The target is a 28 kDa Metastriate family member from Rhipicephalus.

Target sequence: MKPAYFLVFCLFVSLLKGRLSYTVSTPWAPVGDGIKAEVKVYYDTEYVTTEENISDHFTTIFSQIQRELHKNLVMVNLTVNSTQKNDSLRVFEHDNVTVNGNATLDVLKKLLQSEPNNTIGYYFTGRNINETKERRADDIYTLDTFCTSNPTATVLQSLQFPGFYLTAYKETIFMLGSRHTPKPHNDDYERMNQTFRRCTGTIVKTRQD

Starting binder sequence: MSKELKKLLKESLEDFDVSEFGADDDEIEIEDKVYKYVKKAKRQVRKINPKFSKETREFYKTLFSGMMRKVAKRN

A model of the two together, with the target as the first chain:
């Protein structure tokens, strides 16, 4: 065998090895299979939709979120186990109009503390949200808290028309361990898999009808 | 919808430039890019109407849907 062919072969193998290493975390390696998230939905009076049945509205939203997760090989199933109107969870700024995001999130997290750690709480508000006294936000959420002792929760001002799921979806992937939006990048999948490994004992202990 | 919100809606749609939208973007990436434009308008809406109302809901629906339609027609 000529030495030049050997060198070309070695370079080719090295290039393939590098490519295969880069693609090990591709989307065709699903994560979260067998993982269930129990969704609790809260909304306030100002959250208005054109849909006559608010429960159907949220069922549609979370079905779309689940479908988008599955498209990205995040195989978590979302079950909406409650939907309730609750104006009392909100903590307002001094204007009694604007929601204090962090304070309201803290109230929601305390409410969820008694729930299994695979619970995700969503508070949909029609009010504007402050992240800080100087800064508006569309949402406040708990980054990568799923299946930990720190409750997984969000307070969000989603666009309030039928079928709009984007804000809730983007927060959901962050709460599940993604660091990129609008969808997980290849390098997020190992982190999300580690998130879901936290759930194994919880799934057995927290199954609910 | 207030006169001020109608003006903002018209200006936001006129200023929307579809040239940023790549042929390879999938649906969720398109929605996210459009939503970023809607967020720019949202800052002005919060100044005009600091309380949420039915008319701000119609503003966002009309703006988002209108921008999505412009993207769909870009080809």
């Amino acid at each position: 065998m000529k030495p030049a062919y050997f060198l070309v072969f070695c370079l080719f193998v090295s290039l393939l090895k590098g490519r295969l290493s880069y693609t090990v975390s591709t989307p065709w390696a699903p994560v979260g299979d067998g993982i269930k998230a129990e969704v609790k939905v809260y909304y306030d009076t100002e959250y208005v939709t054109t849909e006559e049945n608010i429960s159907d509205h949220f069922t549609t939203i979370f079905s779309q979120i689940q479908r988008e997760l599955h498209k990205n090989l995040v195989m978590v199933n979302l079950t909406v186990n409650s939907t309730q109107k609750n104006d009392s969870l909100r903590v307002f700024e001094h204007d009694n109009v604007t929601v204090n995001g962090n304070a309201t999130l803290d109230v929601l997290k305390k409410l969820l503390q008694s729930e299994p750690n695979n619970t995700i709480g969503y508070y949909f508000t029609g009010r504007n949200i402050n992240e800080t006294k100087e800064r508006r936000a569309d949402d406040i959420y708990t980054l990568d808290t799923f299946c930990t002792s720190n409750p997984t929760a969000t307070v969000l001002q989603s666009l309030q028309f039928p079928g709009f799921y984007l804000t809730a979806y983007k927060e959901t992937i962050f709460m599940l361990g993604s660091r990129h939006t609008p969808k997980p990048h290849n390098d997020d999948y190992e982190r999300m898999n580690q998130t879901f490994r936290r759930c194994t004992g919880t799934i057995v202990k927290t199954r609910q009808d | 919808m207030s006169k001020e919100l109608k003006k903002l809606l018209k200006e936001s749609l006129e200023d929307f430039d579809v040239s940023e939208f790549g042929a390879d973007d999938d649906e969720i990436e398109i929605e996210d890019k459009v939503y970023k434009y809607v967020k720019k308008a949202k800052r002005q809406v919060r100044k005009i109407n600091p309380k949420f109302s039915k008319e701000t809901r119609e503003f966002y629906k009309t703006l988002f849907s209108g921008m999505m339609r412009k993207v769909a027609k870009r080809n």

All structures and binding outcomes here come from computational prediction, not from measurement.

What does V38L/A41G/F52S do to the starting binder, the initial baseline? Predicted affinity is essentially unchanged. In helix 2, Leu38 only grazes the target's Leu159, as valine did, and position 41 makes no lasting contact. The binder's loop residue Phe52 lay against the target's Gly126 and Gln160. Serine instead hydrogen-bonds to the Gly126 backbone, which may offset the lost ring.

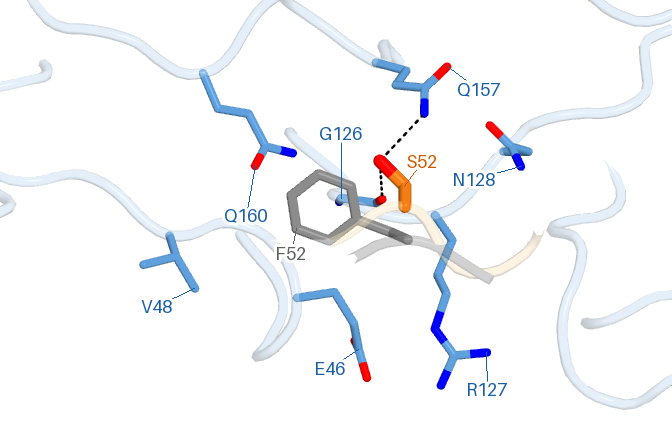
F52S near the target's Gly126 and Gln160, with the old side chain gray, the new one orange and target residues blue. Only one of the repeated predictions is pictured each time, with dashes for its possible hydrogen bonds; only those that persist from model to model count as bonds in the text.

How does E29L/F64I compare with the baseline? It is a far poorer predicted binder. Leu29, in helix 2, settles against the target's Pro182, which glutamate only brushed. In helix 3, Phe64 met the target's Phe161 and Phe164, but isoleucine reaches only Phe161. Weaker aromatic packing may contribute, as may hydrogen bonds lost by the binder's Tyr35 and Arg57.

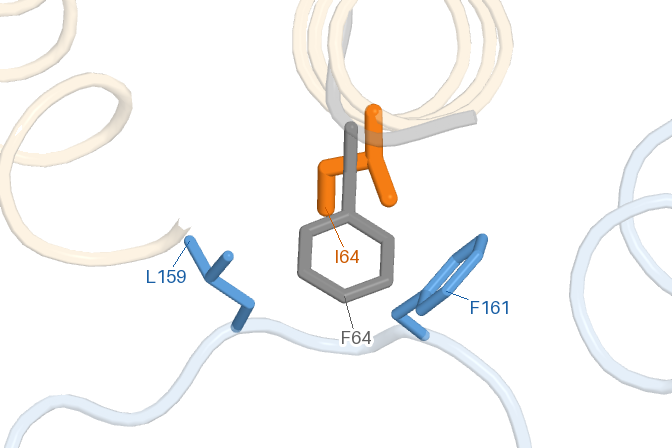
F64I near the target's Leu159 and Phe161, with the old binder laid onto the new pose.

What happens with E27Q/F64L? The modelled interaction gets weaker. The binder's Glu27, in helix 2, had a marginal contact with the target's Lys71, and glutamine has none that persists. Leu64 loses the target's Phe164 and scarcely reaches Phe161, again suggesting that a flat ring suits this patch, though neither edit is isolated.

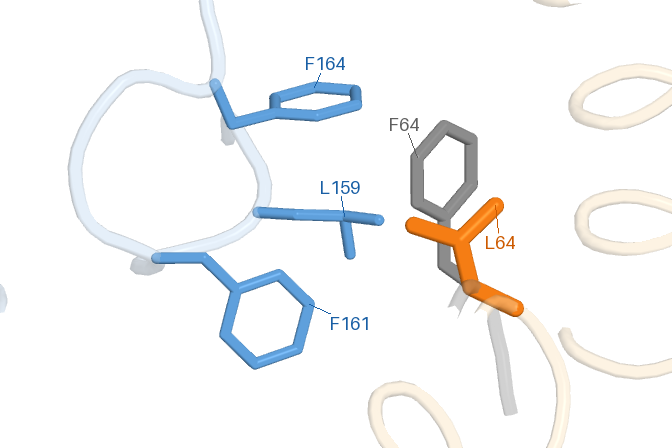
F64L beside the target's Leu159, Phe161 and Phe164.

How do the loop edits D26E/P50R/F52P fare? They bring a large predicted loss. In the baseline, Asp26 forms a salt bridge with the target's Lys183, and the Pro50 backbone hydrogen-bonds to the target's Asn128. Moving a proline from position 50 to 52 could reshape that loop, but the variant cannot be placed reliably, so the cause is uncertain.

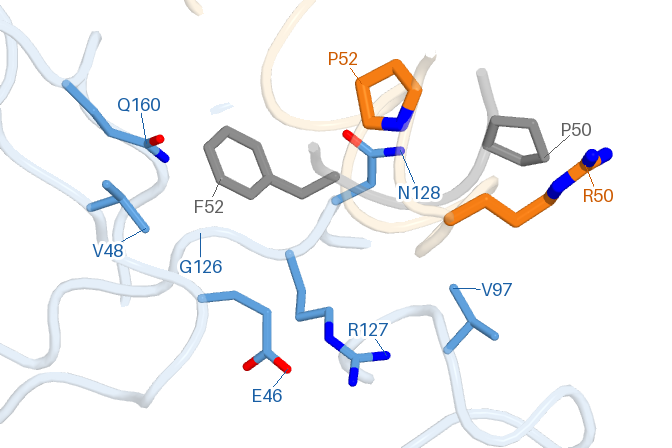
F52P/P50R laid onto the baseline pose, near the target's Gly126, Asn128 and Gln160.

What follows from Y35T/K42Y/R57Y? Predicted affinity decreases sharply, and no dependable binding geometry emerges. In helix 2, Tyr35 lay against the target's Leu159, Phe164 and Leu166 and hydrogen-bonded to Asp138, while Lys42 engaged the target's Asp138 and Gln157. Arg57, in helix 3, bonded to the target's Val48 backbone. Losing both a broad ring and a well-paired charge plausibly costs too much.

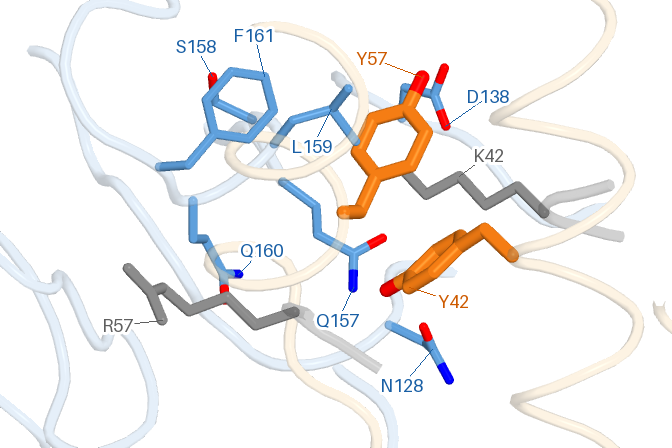
R57Y/K42Y laid onto the baseline pose, near the target's Asp138, Gln157 and Gln160.

Where does D32E/F52R stand against the baseline? It is a poorer predicted binder. Asp32, in helix 2, made a salt bridge with the target's Lys170. The longer glutamate keeps the charge but retains only the contact with the target's Pro182. Arg52 finds no stable partner, unlike the earlier serine, and the binder's Pro50 loses its hydrogen bond. Either edit could be responsible.

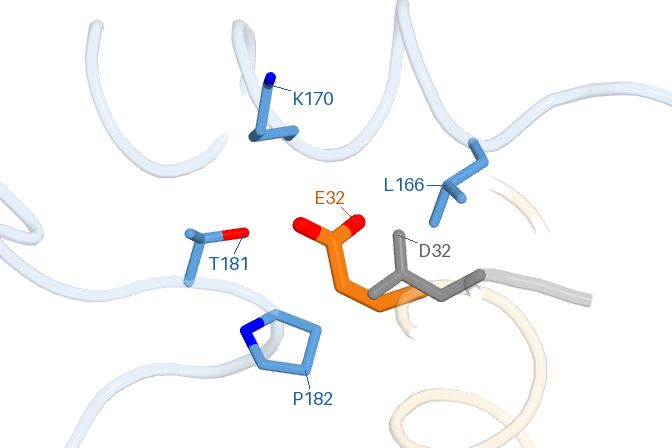
D32E near the target's Lys170 and Pro182.

What is the effect of E29L/F52Y? The modelled interaction is about as strong as before. Tyr52 preserves the ring's contacts with the target's Gly126 and Gln160, and Leu29 again meets the target's Pro182. Since E29L is tolerated here, F64I becomes the likelier cause of the earlier E29L/F64I loss.

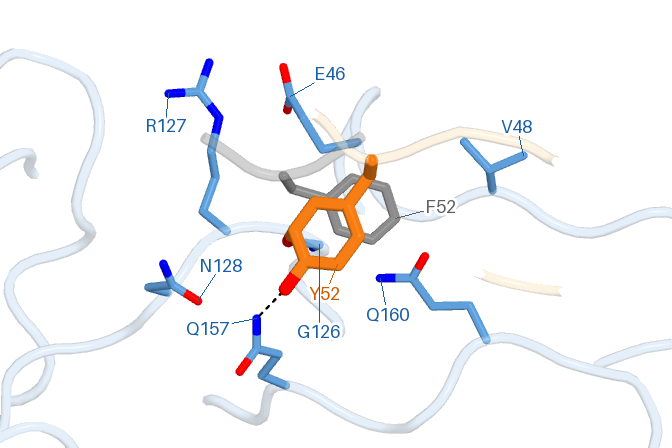
F52Y beside the target's Gly126 and Gln160.

How does the binder respond to Y35F/F52I? There is no clear predicted gain or loss. Phe35 lacks the hydroxyl that bonded to the target's Asp138 but still covers Leu159, Phe164 and Leu166, suggesting that the ring matters more than that bond. Ile52 keeps the contacts with the target's Gly126 and Gln160, so this position need not be aromatic.

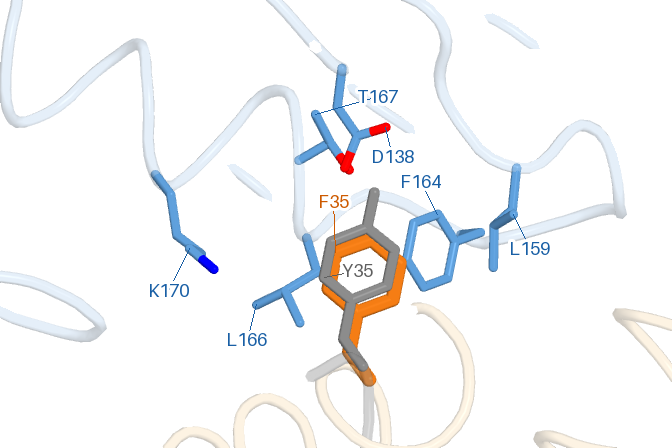
Y35F among the target's Asp138, Leu159, Phe164 and Leu166.

What does I28Y/R57Q/F64V yield? The modelled interaction gets much weaker, leaving no trustworthy placement. Ile28, in helix 2, nestled among the target's Glu68, Tyr165, Leu166 and Tyr169, where tyrosine may be too bulky. The binder also shortens Arg57 and drops the ring at 64, so crowding is only one possibility.

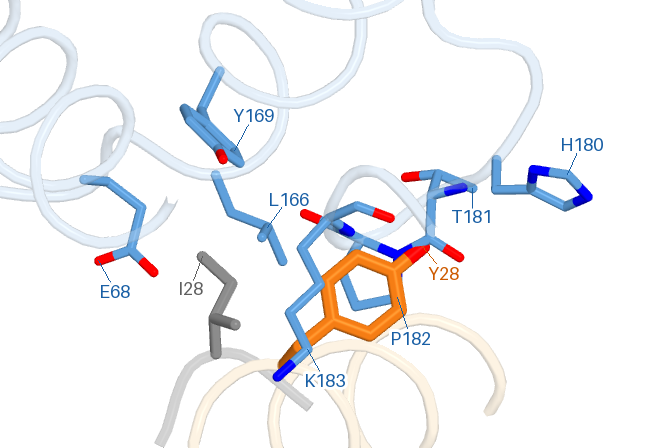
I28Y laid onto the baseline pose, near the target's Glu68, Leu166 and Tyr169.

What about R46I/R57M? This variant is a much poorer predicted binder, and its position on the target is unresolved. Arg46, in helix 2, formed a salt bridge with the target's Asp138 and a hydrogen bond with Gln157. Isoleucine can make neither and probably suits this polar patch badly. Met57 likewise lacks arginine's hydrogen-bonding groups.

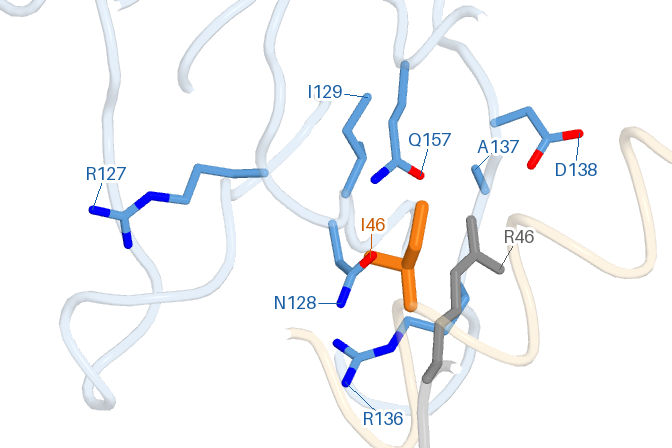
R46I laid onto the baseline pose, near the target's Asn128, Arg136, Asp138 and Gln157.

How does E31K/D32Y/F64V turn out? Predicted affinity stays roughly level. Glu31, in helix 2, only skimmed the target's Tyr165 and Leu166, whereas lysine hydrogen-bonds to the former and rests against the latter. Tyr32 gives up the salt bridge to the target's Lys170 but touches Thr181 and Pro182. Val64 loses the target's Phe164. New contacts may balance the losses, so neither that bridge nor the ring at 64 appears indispensable.

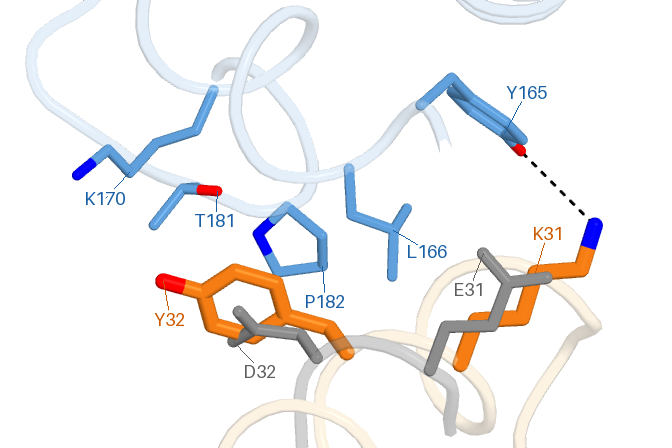
D32Y/E31K near the target's Tyr165, Leu166, Lys170 and Pro182.

What comes of I28K/E29Y/F64W? The predicted loss is large, with no reliable complex to inspect. Lys28 would put a charge into the largely hydrophobic site around the target's Leu166 and Tyr169, and Trp64 may be too big beside the target's Phe161 and Phe164. Tyr29 adds bulk as well, and the effects cannot be separated.

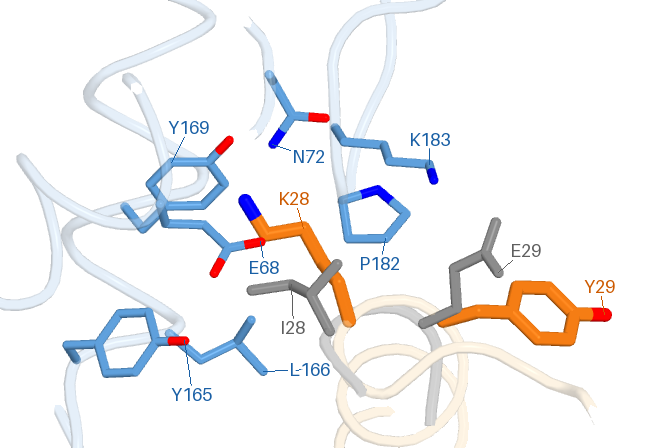
I28K/E29Y laid onto the baseline pose, near the target's Leu166, Tyr169, Pro182 and Lys183.

How does E31Q/K61E perform? It is a better predicted binder and becomes the baseline, carrying both edits forward. Gln31, like the earlier lysine, hydrogen-bonds to the target's Tyr165 and lies against Leu166. In helix 3, Glu61 touches the target's Phe161 just as Lys61 did. The contacts point toward position 31, although the charge reversal at 61 could also contribute.

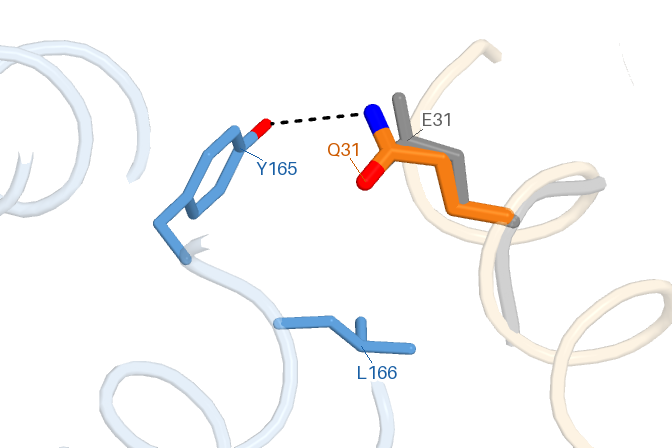
E31Q beside the target's Tyr165 and Leu166.

What does S53Y/R57A do to this baseline? The modelled strength hardly moves, and the edits are not kept. The binder's loop residue Ser53 had no consistent partner, while tyrosine reaches the target's Glu46. Arg57 contacts only the target's Gln160 in this baseline, and alanine nearly loses that. Arginine therefore seems unnecessary here, though Tyr53 may compensate.

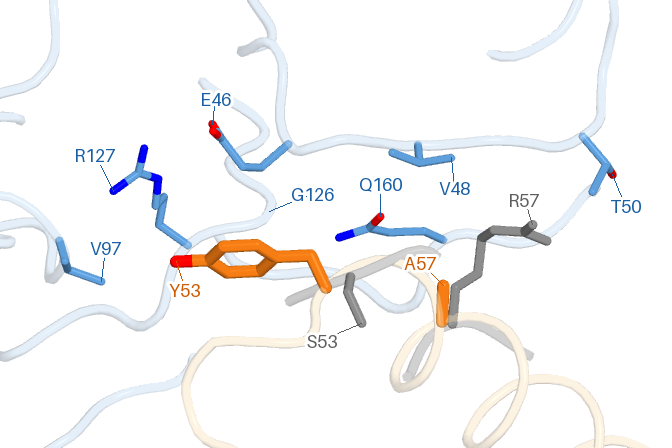
R57A/S53Y near the target's Glu46 and Gln160.

What results from R46Q/R57T/F64Y? Predicted affinity increases, and this variant becomes the baseline. Gln46 keeps the hydrogen bonds that arginine makes in the preceding baseline to the target's Asn128 and Gln157. It forfeits the salt bridge to Asp138 but removes a positive charge from beside the target's Arg136, possibly relieving repulsion. Thr57 touches the target's Phe161 as well as Gln160, and Tyr64 retains both Phe161 and Phe164. The binder's Phe52 also gains a backbone hydrogen bond to the target's Gly126. No single edit can be credited.

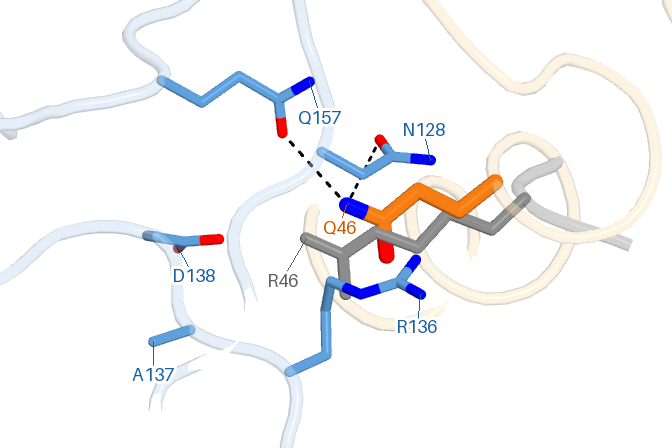
R46Q among the target's Asn128, Arg136, Asp138 and Gln157.

The best design overall carries E31Q/R46Q/R57T/K61E/F64Y. It is a far better predicted binder than the start, with a confidently modelled interface.

Final binder sequence: MSKELKKLLKESLEDFDVSEFGADDDEIEIQDKVYKYVKKAKRQVQKINPKFSKETTEFYETLYSGMMRKVAKRN

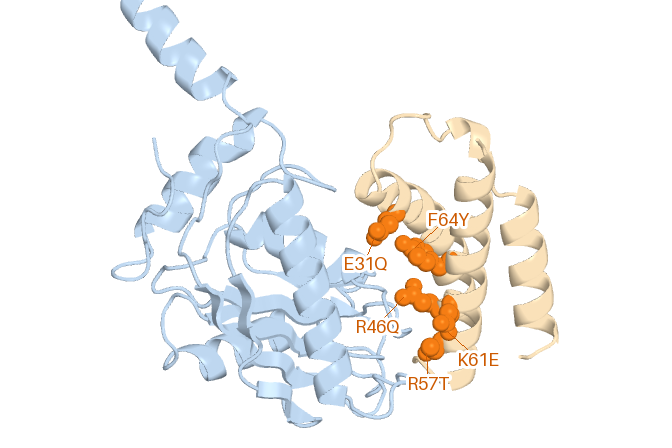
The final complex, with the target pale blue, the binder pale orange and the changed side chains as orange spheres.

For this target, the predictions favor a hydrophobic core built from the binder's Ile28, against the target's Tyr165, Leu166 and Tyr169, and an aromatic residue at 35, over Leu159, Phe164 and Leu166. Binder helix 3 covers the target's Phe161, preferably with tyrosine or phenylalanine at 64 to reach Phe164 too.

Around that core, they favor glutamine at binder positions 31 and 46 for hydrogen bonding. The binder's Lys39, Lys42 and Arg43 pair with the target's Asp138, while its Asp26, Glu27 and Asp32 meet the target's Lys183, Lys71 and Lys170, respectively. Binder position 52 accepts serine, isoleucine or an aromatic residue, and 57 can be small.

The predictions argue against tyrosine or lysine at binder position 28, threonine at 35, tyrosine at 42, isoleucine at 46, proline or arginine at 52, and isoleucine, leucine or tryptophan at 64. Each appears only alongside other edits, so these cautions remain provisional.